# Varying a minibinder against Chloroflexus MarR

A glutamate stands out at this site on the regulatory protein MarR from Chloroflexus, holding a negative charge right beside a helical patch of methionines and leucines. The binder is a 65-residue minibinder with two helices.

Target sequence: MYHELDPPYTAEQVAKLFNLVHSELMGQSMETLLQFLQRSNLSMPRLVSLMYIQRQRATTISSLSEHLNLTLGTTSQMIEQLVQDGLVERSEAPHDRRQKLVSLTATGEAIVAEARQIRLHEASRHLSRLPPALLAQLGQALHAACREWNLVTTT

Starting binder sequence: SDDDEEIKEENKKLYDIYFKQAVDLLHYKNELLEEDGDDPETQEIVEEIRKEISKLILAQLEIPQ

Co-folded model of the target and the binder:
């Protein structure tokens, strides 16, 4: 439903094209991300945890456990390590002291920001190689999808 | 359920296995480049290793599914 001048694309056709483009954009960035994880002494579930906590502002161990598809015990142990490393802090919900929340420290925020920049930089490099008119059309389509699904844009 | 908990426990092992494999491949790739990095055959091997590293990292991102 993107454009009426081309043959109609089914949702299945668009999903396949998205996967191909996504794989291309992910190219070199995975190795760079792995190197970042190593120098930051992080695992992938720890990085995903920090990114999820940042997006939620604060969250529970239970919510994080479901997001990671890991047990509560494993998730709790990982959070304890992140607290010891100074990346995460614990607090109590304002209206329920029994509800324990976790949120990022300033150091945790900086790690998430760097990980995001690695991914954005690599994707931007690939996208900048597109002809400007094609890039504009792609941007318009993606922006429209974001609006349709109420996705947050930072621009 | 007990099946869900077993899957989640296996997921922890998969995270660890995939990460270790990716790090080992990264180390091997760097050794090849240091030893014979200008050789065209070495560059082909290095490119295949980069693709495998990407597969292992992406597999970790799919575990939360």

Every structure and every verdict on binding here comes from prediction, not measurement. Each variant makes one change to the parent sequence, meaning the best design up to that point.

## 1. Lysine 29 to arginine

Problem. What happens when lysine 29, in the binder's first helix, is changed to arginine?

Solution. Computed binding goes down sharply, and the parent sequence stays. Lys29 rests against the target's Glu31 and forms a salt bridge with it, whereas the arginine variant cannot be placed with confidence. Both residues are positive, so the difficulty may be arginine's longer reach or its broad, flat tip.

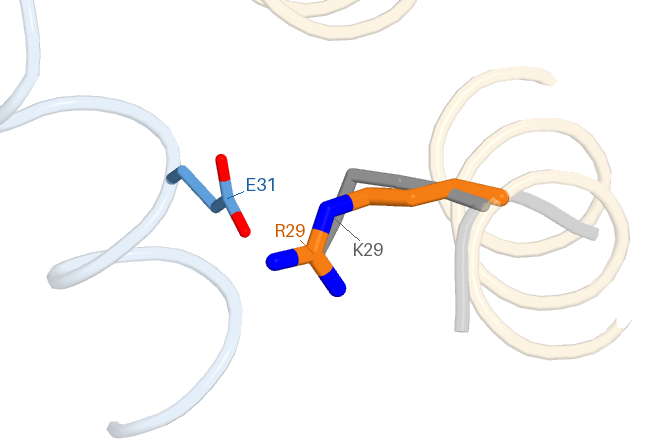
Lysine 29 (old side chain, gray) to arginine (new, orange), with the variant laid onto the parent's pose and the target's Glu31 in blue. These views use one predicted model apiece and draw its polar contacts as dashes; the text counts only contacts that most of the models share.

## 2. Glutamate 5 to lysine

Problem. How does a charge reversal early in the first helix, glutamate 5 to lysine, fare?

Solution. It is disfavored by the calculation and dropped. Glu5 only grazes the target's Thr71, yet the variant has no reliable pose. So light a contact explains little. One possibility is that a positive charge sits poorly near the helix's amino end and the binder's own Lys8.

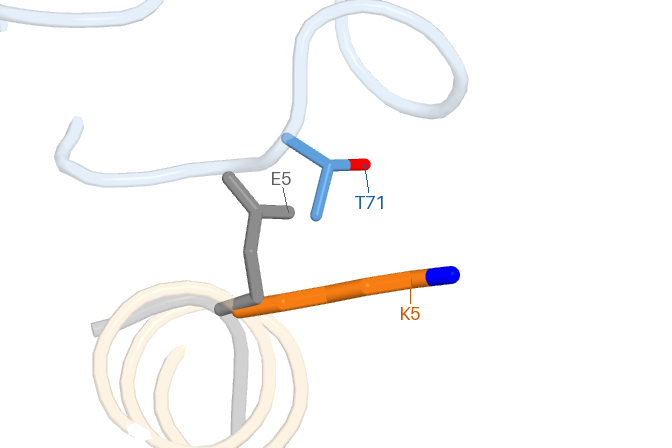
Glutamate 5 to lysine, with the target's Thr71.

## 3. Serine 54 to lysine

Problem. What follows from changing serine 54 to lysine in the second helix?

Solution. The modelled interface improves, and this variant becomes the parent sequence. Serine lies against the target's Met30, while lysine reaches Gly27 as well. Its long hydrocarbon stem plausibly covers the surface that glycine leaves open. Elsewhere, binder Phe19 gains contact with target Ser43, binder Ile57 with target Met44, and binder Leu61 with target Met30.

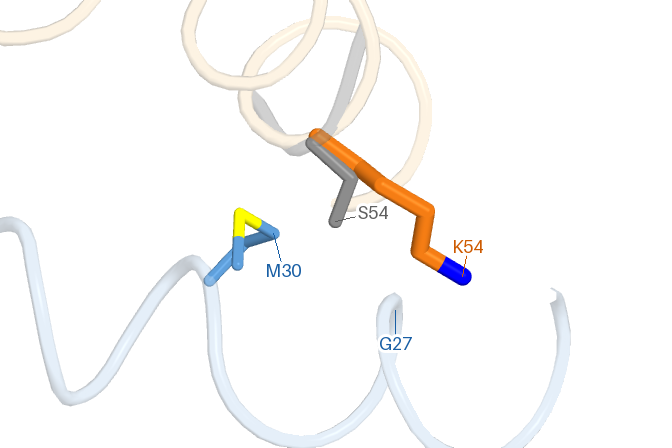
Serine 54 to lysine, with the target's Gly27 and Met30.

## 4. Tyrosine 15 to serine

Problem. In the first helix, what is the effect of changing tyrosine 15 to serine?

Solution. Predicted binding is greatly reduced, so tyrosine stays. Tyr15 nestles against the target's Pro45 and Leu70 and hydrogen-bonds to the backbone of its Leu68. With serine, no dependable arrangement emerges. Serine keeps a hydroxyl, but is probably too short either to fill that space or to reach the backbone.

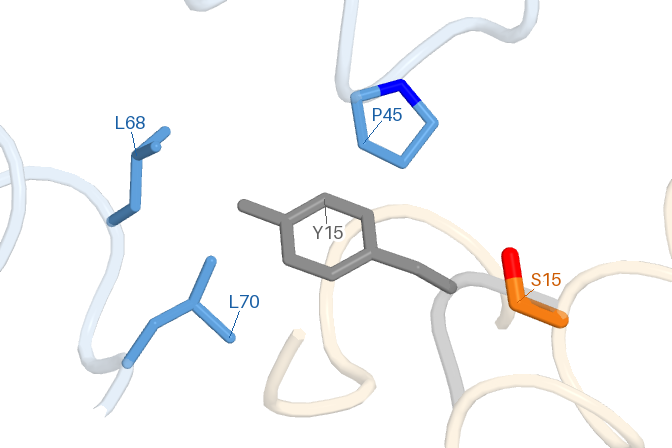
Tyrosine 15 to serine, with the target's Pro45, Leu68 and Leu70.

## 5. Phenylalanine 19 to leucine

Problem. One turn along the same helix, how does phenylalanine 19 to leucine compare?

Solution. The calculation strongly disfavors it, and it is discarded. Phe19 presses on the target's Leu34, Leu37 and Ser43, while the leucine variant's placement is uncertain. Leucine is also hydrophobic, which suggests that this largely nonpolar patch calls for the size or flat face of a ring.

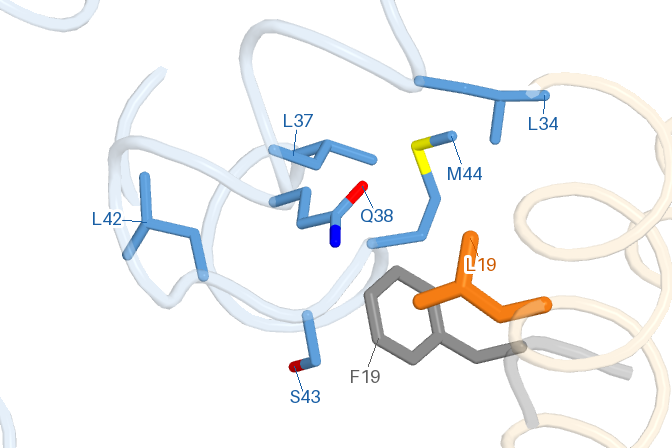
Phenylalanine 19 to leucine, with target residues including Leu34, Leu37 and Ser43.

## 6. Lysine 29 to proline

Problem. What does changing lysine 29 to proline do in the first helix?

Solution. The modelled interface deteriorates badly, and lysine is retained. The parent's salt bridge to target Glu31 is impossible for proline, and the variant yields no trustworthy pose. Proline may also distort the helix. Since arginine fares badly too, the position seems to depend on lysine's shape together with its charge.

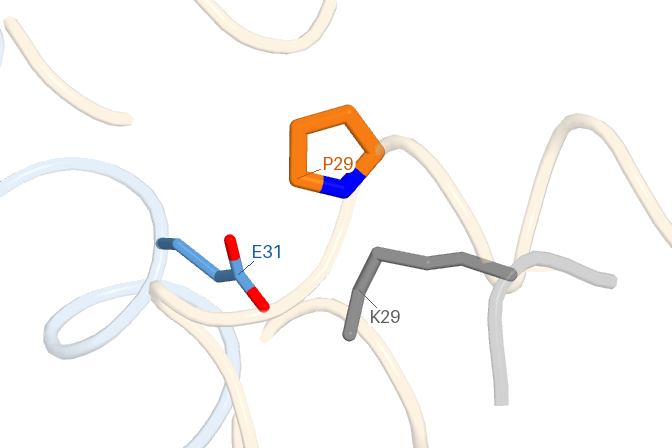
Lysine 29 to proline, laid onto the parent's pose, with the target's Glu31.

## 7. Proline 64 to alanine

Problem. In the loop that ends the binder, what comes of changing proline 64 to alanine?

Solution. Computed binding goes up, and Ala64 joins Lys54 in the parent sequence. Proline sits against the target's His67, whereas alanine only brushes its Val48, His67 and Leu68. Binder Leu58 and Leu61 lose contact with target Met30, and binder Ile63 loses a backbone hydrogen bond to target Asn69. These contacts do not explain the gain, though a more flexible tail might contribute.

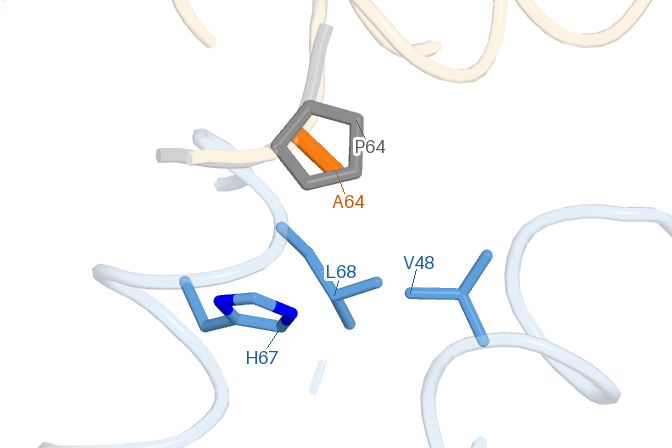
Proline 64 to alanine, with the target's Val48, His67 and Leu68.

## 8. Isoleucine 57 to methionine

Problem. How does the design respond to isoleucine 57 to methionine, in the second helix?

Solution. The change is favored by the calculation and carried forward. Either side chain meets the target's Met30, Leu34 and Met44, but with methionine, binder Leu58 and Leu61 regain their contact with target Met30. An unbranched, flexible chain may let the helix settle more closely on this methionine-rich surface.

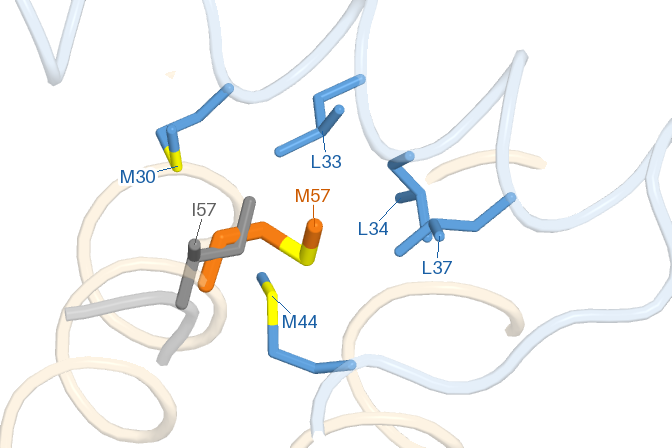
Isoleucine 57 to methionine, with target residues including Met30, Leu34 and Met44.

## 9. Phenylalanine 19 to tyrosine

Problem. What results from changing phenylalanine 19 to tyrosine in the first helix?

Solution. Predicted binding is essentially unchanged, and phenylalanine stays. Both rings lie on the target's Leu34 and Leu37. Set beside the leucine variant, this suggests that the aromatic ring is what matters and that a hydroxyl adds little.

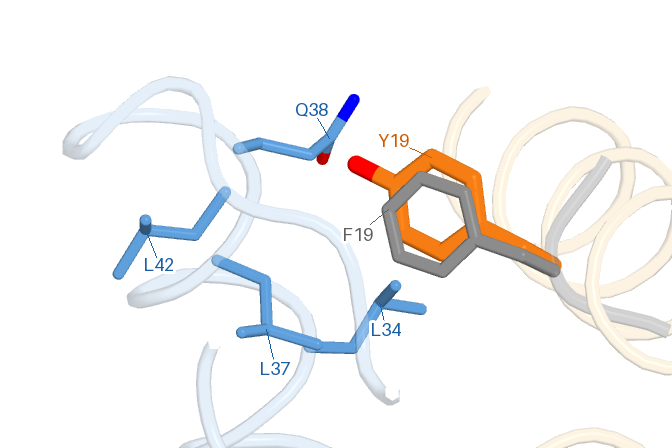
Phenylalanine 19 to tyrosine, with the target's Leu34, Leu37, Gln38 and Leu42.

## 10. Histidine 27 to serine

Problem. Further along the first helix, how does histidine 27 to serine fare?

Solution. Computed binding holds about level, and the parent sequence stands. His27 hydrogen-bonds to the target's Gln38, while serine makes no lasting target contact. The bond appears dispensable, perhaps because water can satisfy the glutamine equally well.

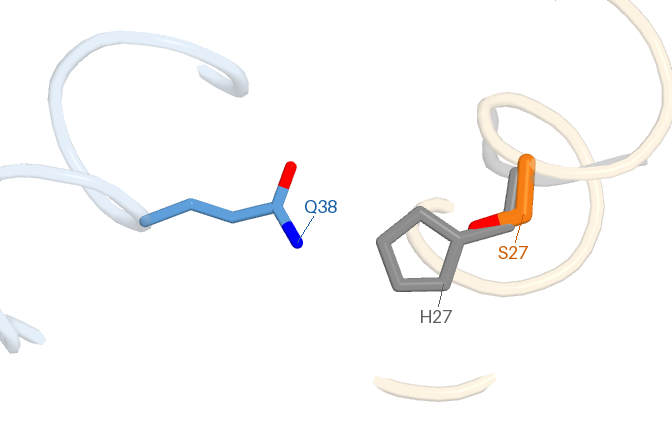
Histidine 27 to serine, with the target's Gln38.

## 11. Threonine 42 to valine

Problem. What is the effect of threonine 42 to valine, early in the second helix?

Solution. The calculation has no clear preference, so threonine remains. Neither residue keeps in touch with the target. Exchanging a hydroxyl for a methyl group away from the interface presumably leaves the binding face as it is.

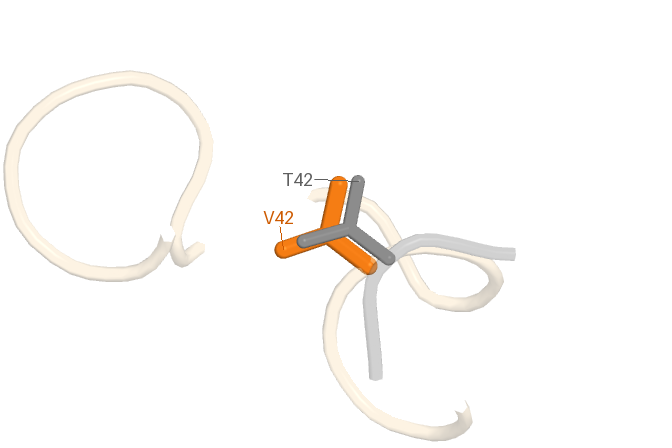
Threonine 42 to valine, with no target residue near enough to draw.

## 12. Aspartate 3 to proline

Problem. At the start of the first helix, what follows from changing aspartate 3 to proline?

Solution. Predicted binding barely moves, and the change is not kept. The position has no steady target contact before or after. Proline is often tolerated in a helix's first turn, where its missing backbone hydrogen is not needed, and that may apply here.

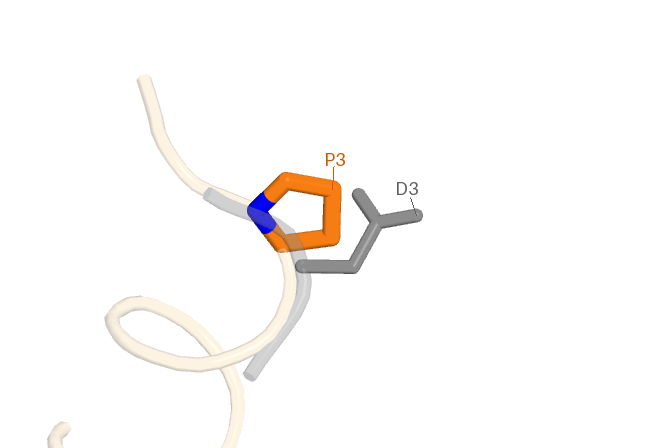
Aspartate 3 to proline, with no target residue within drawing distance.

## 13. Leucine 58 to methionine

Problem. How does leucine 58 to methionine, in the second helix, compare with the parent sequence?

Solution. The modelled interface is about as good, and leucine stays. Both side chains lean on the target's Met26 and Met30. They are similar in size and both nonpolar, so they probably cover this surface equally well.

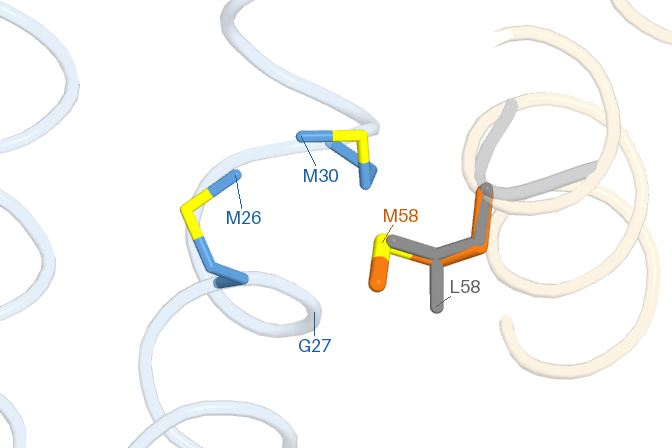
Leucine 58 to methionine, with the target's Met26, Gly27 and Met30.

## 14. Lysine 54 to isoleucine

Problem. What happens on changing lysine 54 to isoleucine in the second helix?

Solution. Computed binding is much the same, so lysine is kept. In the current parent, Lys54 rests on the target's Gly27, and isoleucine does likewise. The earlier gain over serine therefore seems to reflect nonpolar bulk more than positive charge.

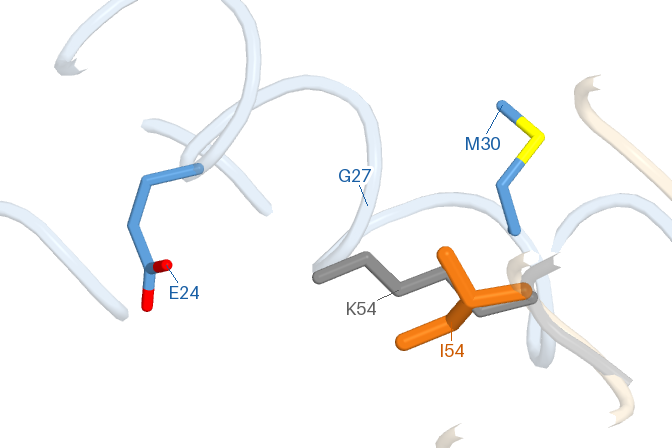
Lysine 54 to isoleucine, with the target's Glu24, Gly27 and Met30.

## 15. Asparagine 11 to glutamine

Problem. In the first helix, what comes of changing asparagine 11 to glutamine?

Solution. Predicted binding is reduced, and asparagine remains. Asn11 hydrogen-bonds to the backbone of Asn69 in a target loop, whereas glutamine merely skims that residue and its neighbor Leu70. The bond from binder His27 to target Gln38 also disappears. The extra methylene probably carries the amide out of line with its backbone partner.

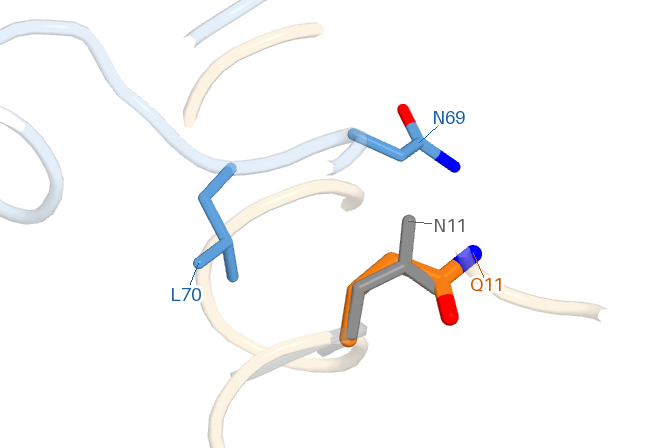
Asparagine 11 to glutamine, with the target's Asn69 and Leu70.

## 16. Arginine 50 to valine

Problem. What does arginine 50 to valine do in the second helix?

Solution. The calculation rates the two about equally, and the parent sequence stays. Arginine forms a salt bridge with the target's Glu31, which valine hardly reaches. Binder Leu26 also loses contact with that glutamate, while binder Lys54 gains contact with target Met30. Either the new packing compensates or this bridge contributes little.

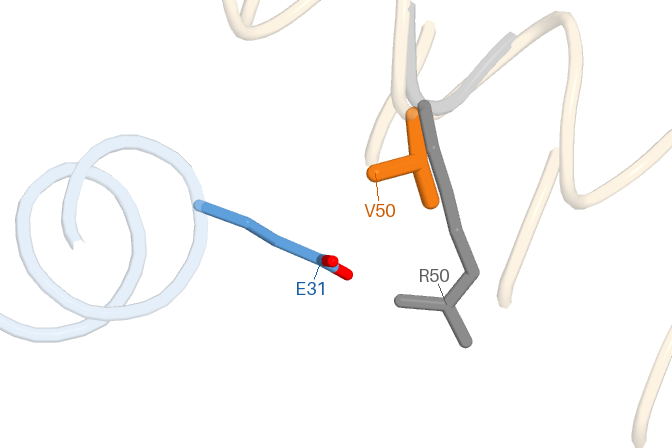
Arginine 50 to valine, with the target's Glu31.

## 17. Lysine 8 to leucine

Problem. How does lysine 8 to leucine fare in the first helix?

Solution. Computed binding shows no real shift, and lysine is retained. Both residues lie along the target's Asn69, Leu70 and Thr71, suggesting that lysine serves here through its hydrocarbon stem. Binder Ile63 gains a backbone hydrogen bond to target Asn69, and binder Gln65 packs against target His67, with no evident net benefit.

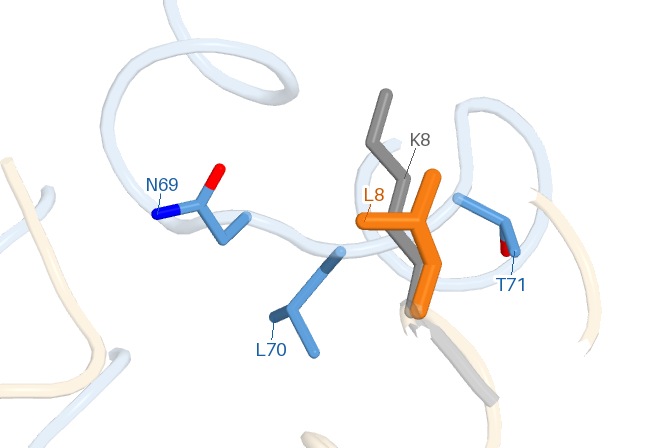
Lysine 8 to leucine, with the target's Asn69, Leu70 and Thr71.

## 18. Glutamate 5 to leucine

Problem. Early in the first helix, what results from changing glutamate 5 to leucine?

Solution. Predicted binding is about unchanged, so glutamate stays. Leucine turns a glancing touch on the target's Thr71 into fuller packing, while binder His27 loses its bond to target Gln38. The negative charge seems unnecessary, which points to lysine's positive charge as the likelier trouble in the earlier variant.

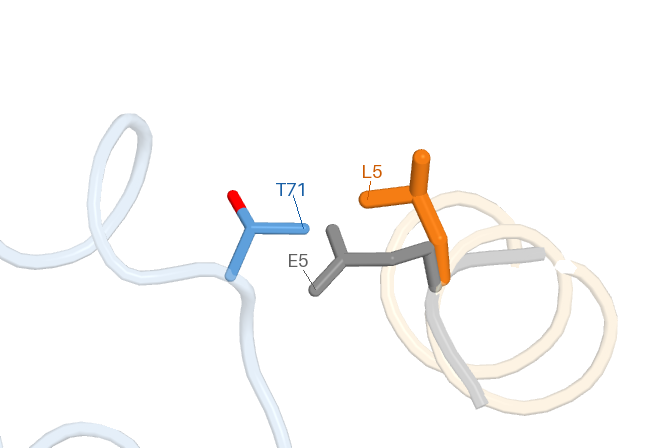
Glutamate 5 to leucine, with the target's Thr71.

## What this target wants from a binder

The best design carries serine 54 to lysine, isoleucine 57 to methionine and proline 64 to alanine. The calculation favors it by a wide margin over the start, and its interface is predicted with confidence.

Final binder sequence: SDDDEEIKEENKKLYDIYFKQAVDLLHYKNELLEEDGDDPETQEIVEEIRKEIKKLMLAQLEIAQ

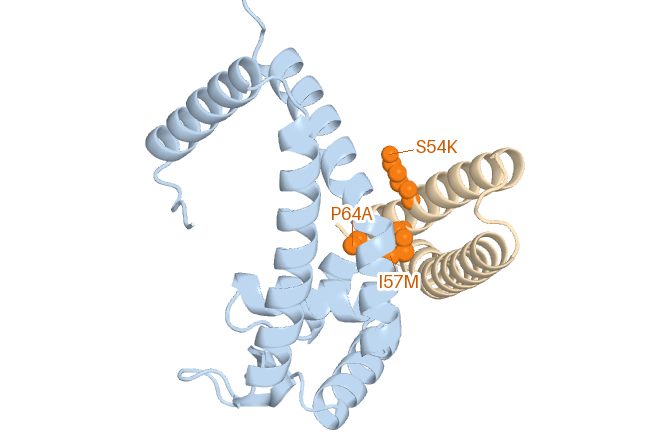
The whole final complex, with the target pale blue, the binder pale orange and the side chains that differ from the start as orange spheres.

On the binder's first helix, the predictions favor closely matched side chains: Asn11 for the backbone of target Asn69, Tyr15 for target Pro45, Leu68 and Leu70, an aromatic ring at position 19 for target Leu34 and Leu37, and Lys29 for target Glu31.

On the second helix, they favor nonpolar coverage of the surface around target Met30. That means a side chain bulkier than serine at 54 (lysine or isoleucine), methionine over isoleucine at 57, and leucine or methionine at 58. In the tail, alanine is preferred to proline at 64, for reasons the contacts leave open. Binder positions 3, 8, 27, 42 and 50 each tolerate the one replacement tried, even where a hydrogen bond or salt bridge is lost.

The predictions argue against lysine at binder position 5, against shrinking the aromatic residues at 15 and 19, and against proline at 29. They also caution against treating similar residues as interchangeable: glutamine at 11 keeps the amide and arginine at 29 keeps the charge, yet both reduce computed binding.